# Variants of a minibinder against UPF0310 protein FAES_4728

The target was the UPF0310 protein FAES_4728 from Cytophagales.

Target sequence: MNQPRYWVVVASRDHALNGVEQGILQANHGKPAPLRRMQPGDGVVIYAPKRQYGQTEPYQHFVALGVVCQGPVFQADVSPDFRPFRRHADYQPVTEIPIQPLLERLTFIENKTHWGNKFRFGCFDIPAADFALIRSAMTSDAHD

Starting binder sequence: MSKLERLYLKYIPYVPEGDQRQFKTLLKDRMEEVEGLPESHPKYQRVAKEFEDFQIKYIEDYYQ

Here is the predicted structure of the unmutated complex.
């Protein structure tokens, strides 16, 4: 009986929100291994370094929050040259939040100067306490 | 020992301790991508180069 794991997945905002609309999760340009490490019930937060794929303008927000669904990793048939692996995820309504106010409190970010380097892995698990911090910020009703 | 494993061992001493688990996971994933291919295969060569370049860049950025 394993504890749930908590995942950060990196995607541009536009790709992340498209995945939210479809109830799907894709990691590392459609690779299967990151998704196969997940279990149903695991938590997922999507970090968007930029607003749109292919753009250079930074966004640097957590944009989506969900739970990995029951069911297998499956391969989609988007085009002859792009057949990414995906899972289903249940996403909840959130407020998108910038990462900067959280940087000093997130323990998985050990290098506060070059904090962006961790996200180059594309998909990685984080401590439950870090996930809870992000979730709390994304689901807070308070504006003060 | 495979080329990918040698590349991992070459650079891991310079990787921050908190990131070493992710690099080990990355090694495993890259080895699975090239499973059954000889090291001379173009896909193996591409995967090995990308793995080495990622490690070098990650370490350089950490020490800047």
């Amino acid at each position: 009986m394993n504890q749930p794991r908590y995942w950060v997945v990196v995607a541009s905002r536009d790709h992340a929100l498209n995945g939210v609309e479809q109830g799907i999760l894709q990691a590392n340009h459609g690779k299967p291994a990151p998704l196969r490490r997940m279990q149903p019930g695991d938590g997922v937060v999507i970090y968007a370094p930029k607003r749109q794929y292919g753009q250079t303008e930074p966004y640097q927000h957590f944009v989506a929050l969900g739970v990995v669904c029951q069911g297998p990793v499956f391969q989609a048939d988007v085009s002859p040259d792009f057949r990414p692996f995906r899972r289903h995820a249940d996403y909840q309504p959130v407020t998108e939040i910038p990462i900067q106010p959280l940087l000093e409190r997130l323990t998985f970010i050990e290098n506060k100067t070059h904090w962006g380097n961790k996200f180059r892995f594309g998909c990685f698990d984080i401590p439950a306490a870090d996930f809870a911090l992000i979730r709390s910020a994304m689901t807070s009703d308070a504006h003060d | 020992m495979s080329k990918l494993e040698r590349l991992y061992l070459k650079y891991i001493p310079y990787v921050p301790e908190g990131d070493q688990r992710q690099f080990k996971t990355l090694l495993k994933d890259r080895m699975e991508e090239v499973e059954g291919l000889p090291e001379s295969h173009p896909k193996y060569q591409r995967v090995a180069k990308e793995f080495e370049d990622f490690q070098i860049k990650y370490i350089e950025d950490y020490y800047q």

All structures and outcomes below were predicted computationally, and none was tested experimentally.

## 1. D29Y

Asp29, in binder helix 2, formed a salt bridge with target Arg37. With tyrosine there, the variant greatly underperformed the starting design in silico. It had no reliable pose, probably because a neutral ring could not replace the charge pair.

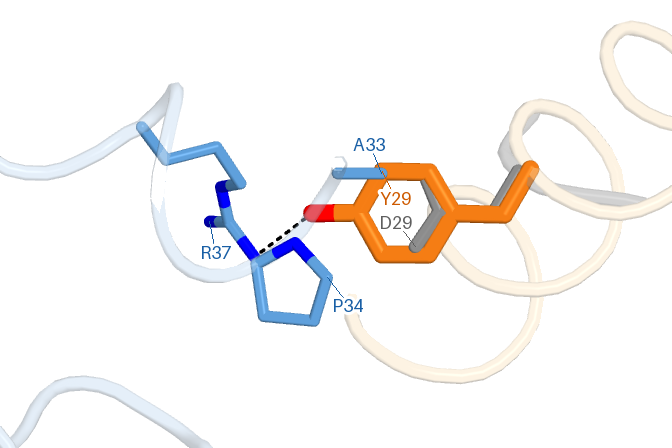
D29Y near target Ala33, Pro34 and Arg37, with the old side chain gray, the new one orange and target residues blue. In every panel, a dashed line is a polar contact in that particular model; the text follows the consensus of the predictions, so the two can differ.

## 2. T25K

Lysine replaced Thr25, a helix 2 residue resting against target Arg37. The modelled interaction became far weaker. The binder's position was uncertain, and repulsion between lysine and arginine was a plausible cause.

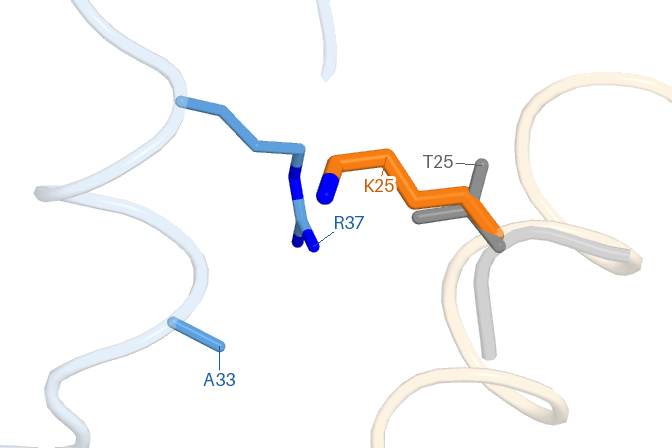
T25K overlaid on the earlier pose, with target Ala33 and Arg37.

## 3. G18S, D29G and Y58N

In helix 2, Gly18 made backbone hydrogen bonds to target Glu110 and Lys118, and Asp29 paired with target Arg37. In helix 3, Tyr58 lay against target Asn117 and Phe121. The triple mutant underperformed badly in silico and could not be placed reliably. Losing the acid or the ring may have mattered, but no mutation was isolated.

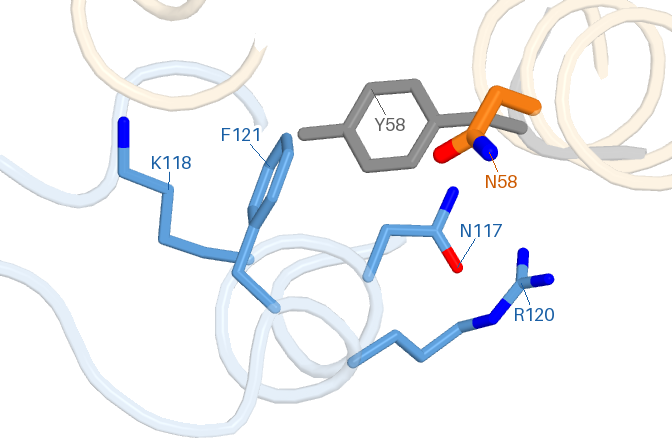
Y58N overlaid on the earlier pose, with target Asn117, Lys118, Arg120 and Phe121.

## 4. F23Q, E52K and Q64N

Binder Phe23 (helix 2) contacted target Phe121, Glu52 (helix 3) had no steady partner, and the terminal Gln64 grazed target His114. Together, the mutations made the modelled interaction much weaker. No dependable pose emerged. Placing polar glutamine against Phe121 was a possible cause, though inseparable from the other changes.

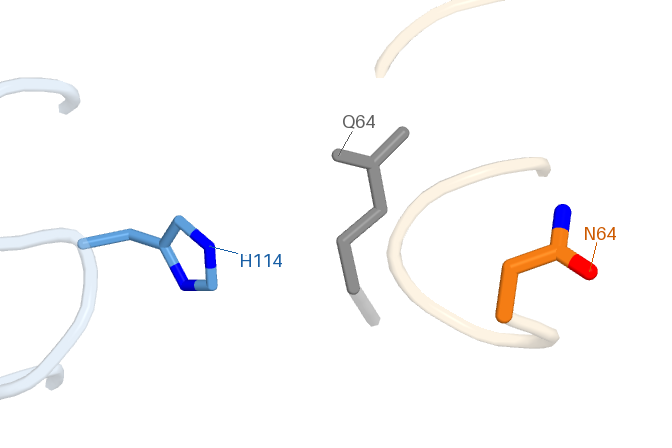
Q64N overlaid on the earlier pose, with target His114.

## 5. D61Q

Asp61 in helix 3 made a backbone hydrogen bond to target His114, touched Asn117 and formed a salt bridge with Arg120. Glutamine left the modelled interaction about the same and was not kept. It retained the His114 bond and hydrogen-bonded to Arg120, suggesting that a neutral polar partner sufficed. Binder Gly18 lost its bond to target Glu110.

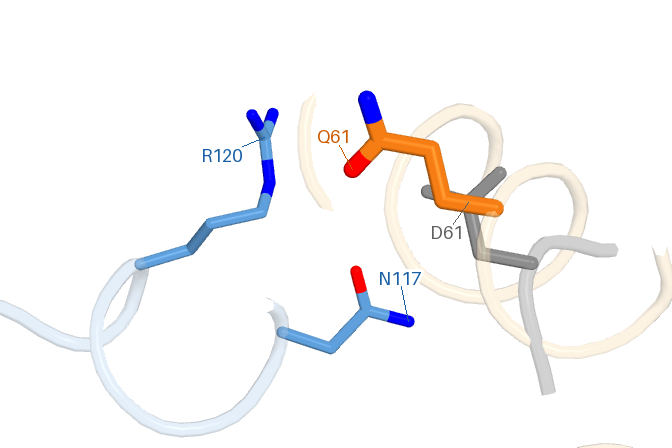
D61Q beside target Asn117 and Arg120.

## 6. Y62E

Tyr62, late in helix 3, leaned on target Asn111. The glutamate variant underperformed in silico by a wide margin, and its placement was unreliable. A negative charge may have been poorly suited to this target loop, which also carried Glu110.

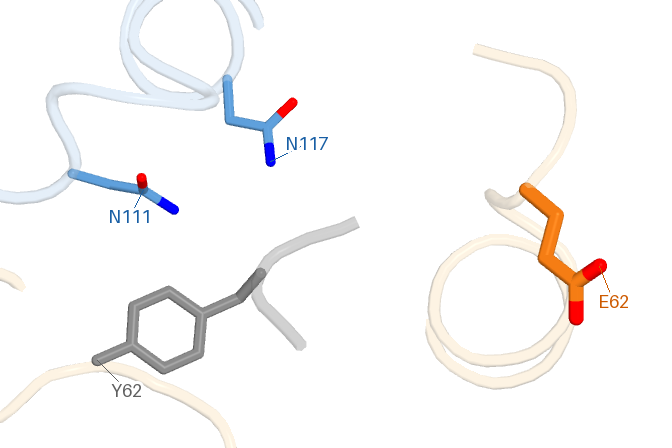
Y62E overlaid on the earlier pose, with target Asn111 and Asn117.

## 7. E33V

Binder Glu33, in helix 2, only brushed target Lys31. Valine sharply weakened the modelled interaction and left no trustworthy pose. So slight a contact hardly explained this, although lost charge attraction or valine's lower helix propensity may have contributed.

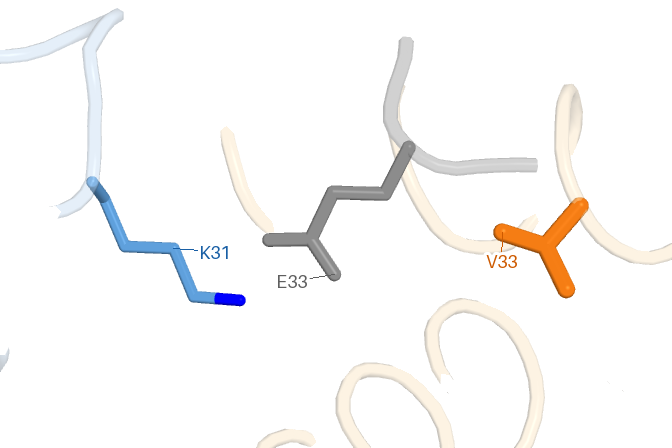
E33V overlaid on the earlier pose, with target Lys31.

## 8. R21K

Arg21 in helix 2 formed a salt bridge with target Asp125 while lying near the like-charged target Arg5. The lysine variant roughly matched the running best in silico and was not adopted. It preserved the bridge, so either cation apparently served. Binder Tyr58 gained contact with target Arg120, while binder Gly18 lost its bond to target Glu110 and Thr25 its packing against target Arg37.

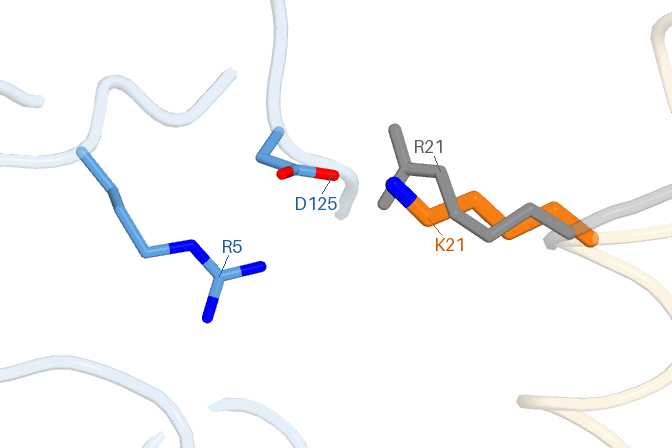
R21K with target Arg5 and Asp125.

## 9. D19W

Tryptophan replaced Asp19, the helix 2 salt-bridge partner of target Lys118. The modelled interaction got much weaker. No convincing complex was predicted, plausibly because the lysine had lost its counter-charge.

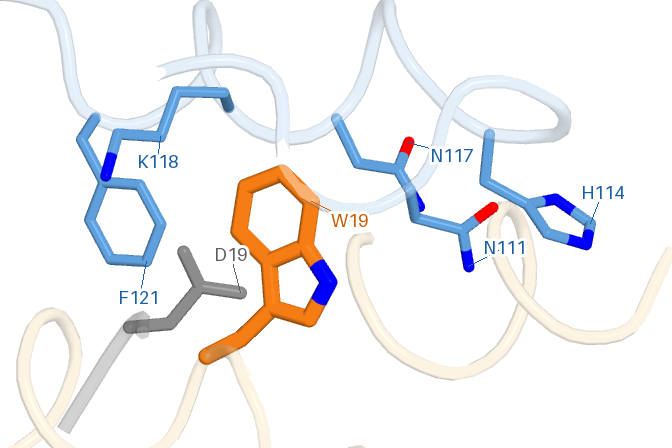
D19W among target Asn111, His114, Asn117, Lys118 and Phe121.

## 10. D29W

This step exchanged binder Asp29, paired with target Arg37, for tryptophan. The variant underperformed heavily in silico and lacked a well-defined pose. As with tyrosine, aromatic surface seemed no substitute for a carboxylate.

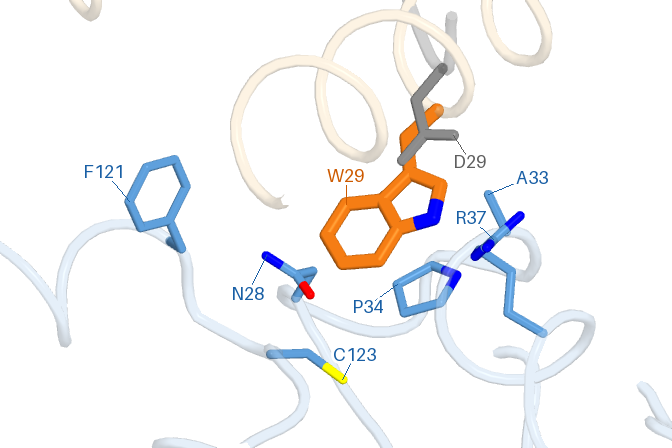
D29W with nearby target residues including Ala33, Arg37 and Phe121.

## 11. Y58F

Binder Tyr58 lay against target Asn117 and Phe121, and this mutation removed only its hydroxyl. The variant outperformed the starting design in silico and became the running best. Phe58 kept both contacts and added a backbone hydrogen bond to Asn117, although binder Gly18 lost its bond to target Glu110 and Thr25 its packing against target Arg37. A less polar ring may have settled more comfortably against the target helix.

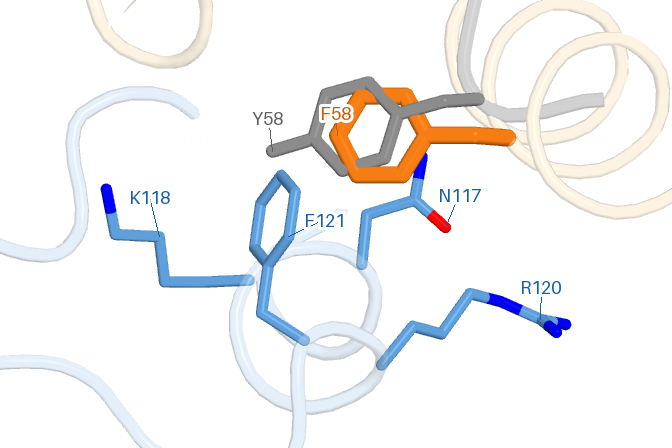
Y58F beside target Asn117, Lys118, Arg120 and Phe121.

## 12. Y62S

Serine replaced binder Tyr62, which rested on target Asn111. The modelled interaction got stronger, and the mutation was carried forward. Ser62 made a backbone hydrogen bond to Asn111 and a hydrogen bond to target Asn117, and binder Gly18 regained a backbone bond to target Lys118. Unlike glutamate, a small neutral hydroxyl apparently suited these amide side chains.

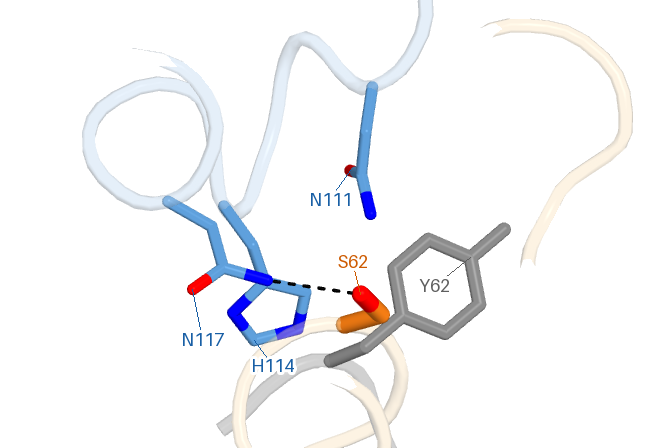
Y62S with target Asn111, His114 and Asn117.

## 13. D29S

In the running best, Asp29 touched target Ala33 as well as pairing with Arg37. Serine made the modelled interaction far weaker, leaving the pose unresolved. That a small residue fared like the aromatic ones pointed to lost charge more than to crowding.

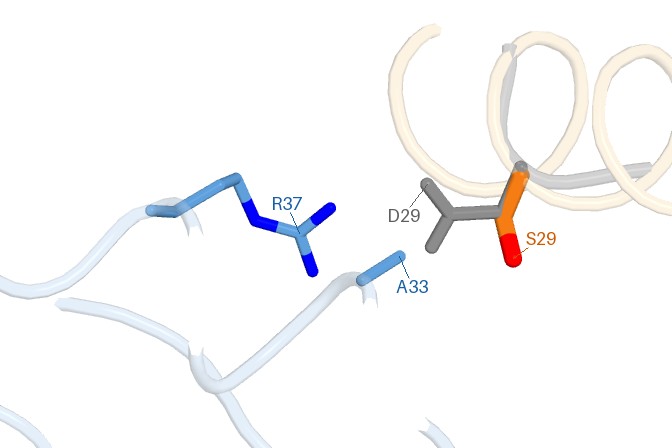
D29S overlaid on the earlier pose, with target Ala33 and Arg37.

## 14. T25I

Binder Thr25 by now only grazed target Arg37. With isoleucine, the design outperformed the running best in silico and replaced it. The contact stayed marginal and did not explain the gain. Isoleucine may have stabilized helix 2 better than threonine without bringing lysine's positive charge.

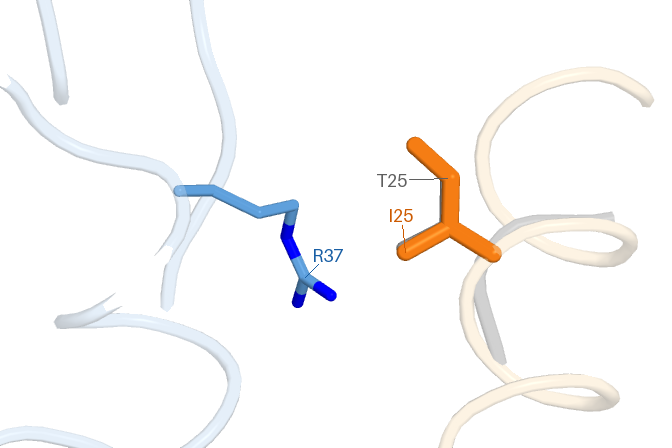
T25I near target Arg37.

## 15. G18S, F23M and Q64N

Binder Gly18 and Gln64 made backbone hydrogen bonds to target Lys118 and His114, respectively, and binder Phe23 contacted target Phe121. The combination strengthened the modelled interaction, and all three mutations were kept.

Ser18 retained the Lys118 bond and both touched and hydrogen-bonded to target Glu110. Met23 stayed against Phe121, now joined by binder Asp19, while Asn64 only skimmed His114. The added hydroxyl or the flexible nonpolar methionine may have helped, but neither was tested alone. G18S and Q64N had also appeared in steps 3 and 4, suggesting that those losses arose from the accompanying mutations or the different background.

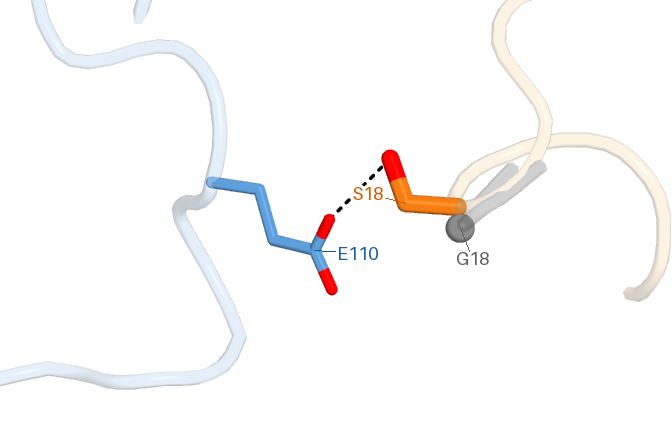
G18S beside target Glu110.

## 16. K49E

Lys49 in helix 3 had no persistent target contact. Reversing its charge produced a variant that greatly underperformed in silico. The binder shifted, with Glu49 lying against target Arg37 and making a backbone hydrogen bond to it. Binder Glu32 lost its salt bridge to target Arg36, and binder Arg30 moved away from target Lys31. The new acid may have drawn the binder into a poorer arrangement.

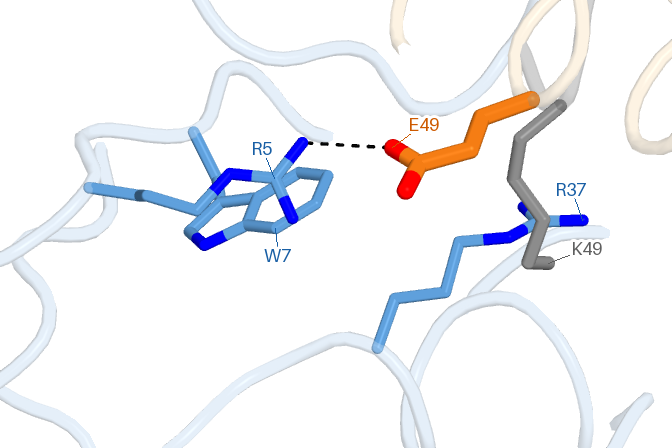
K49E with target Arg5, Trp7 and Arg37, the previous binder overlaid on the variant's pose.

## 17. D19R

Binder Asp19 paired with target Lys118 and touched Phe121. With arginine, the modelled interaction became much weaker and no reliable pose remained. As with tryptophan, losing the salt bridge was the likely cause, perhaps compounded here by repulsion.

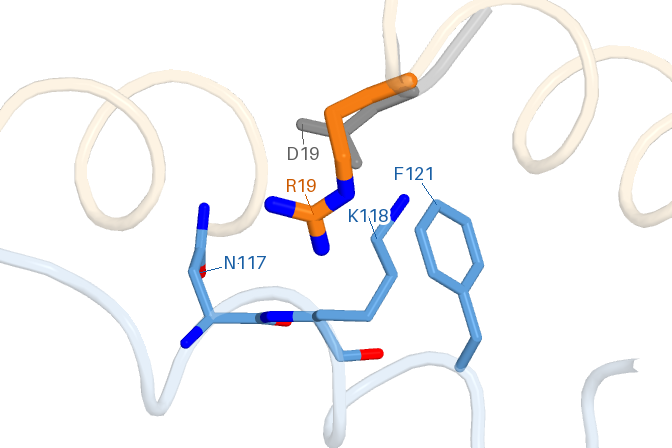
D19R overlaid on the earlier pose, with target Asn117, Lys118 and Phe121.

## 18. D29M

Methionine took the place of binder Asp29, next to target Ala33 and Arg37. In silico, the variant underperformed severely. The pose moved, Met29 found no steady partner, and binder Glu33 lost its packing against target Lys31. This again suggested that the charge pair anchored helix 2.

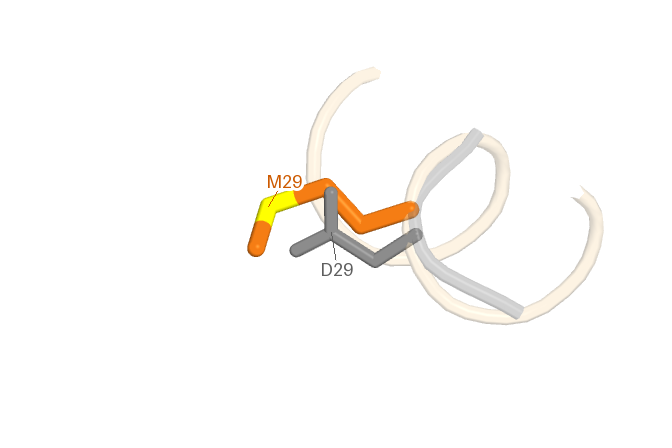
D29M, with the previous binder overlaid on the variant's pose and no target residue near enough to draw.

## The best design and what the predictions favored

The design from step 15 ranked highest and far outperformed the start in silico. It carried G18S, F23M, T25I, Y58F, Y62S and Q64N.

Final binder sequence: MSKLERLYLKYIPYVPESDQRQMKILLKDRMEEVEGLPESHPKYQRVAKEFEDFQIKFIEDSYN

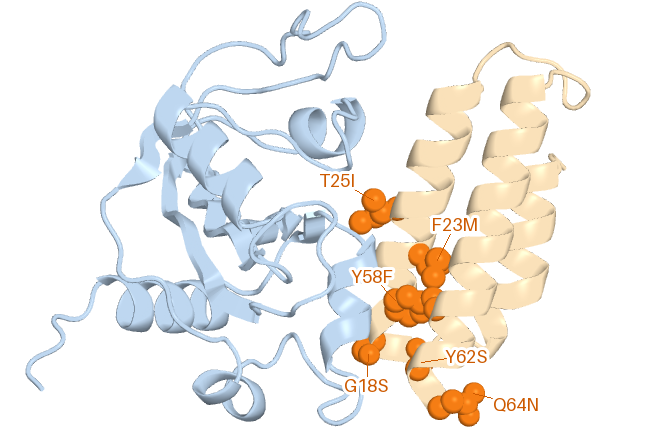
The final complex, with the target pale blue, the binder pale orange and the mutated side chains as orange spheres.

The predictions favored acids on helix 2 facing the target's basic residues, most clearly binder Asp29 at target Arg37 and Asp19 at target Lys118. Binder Glu33 and the untested Glu32 added salt bridges to target Lys31 and Arg36, respectively. Around target Phe121, the favored design used nonpolar side chains at binder Met23, Phe54 and Phe58, with binder Gln22 alongside.

Elsewhere on the binder, the predictions preferred a small neutral hydrogen-bonding residue at position 62, possibly also at 18, and isoleucine at 25. Position 21 accepted arginine or lysine opposite target Asp125, and position 61 accepted aspartate or glutamine opposite target Arg120. They disfavored removing the acids at 19, 29 or 33, placing lysine at 25, and introducing glutamate at 49 or 62. Polar replacements at 23 and 58 also looked unfavorable, though these were tried only in combinations.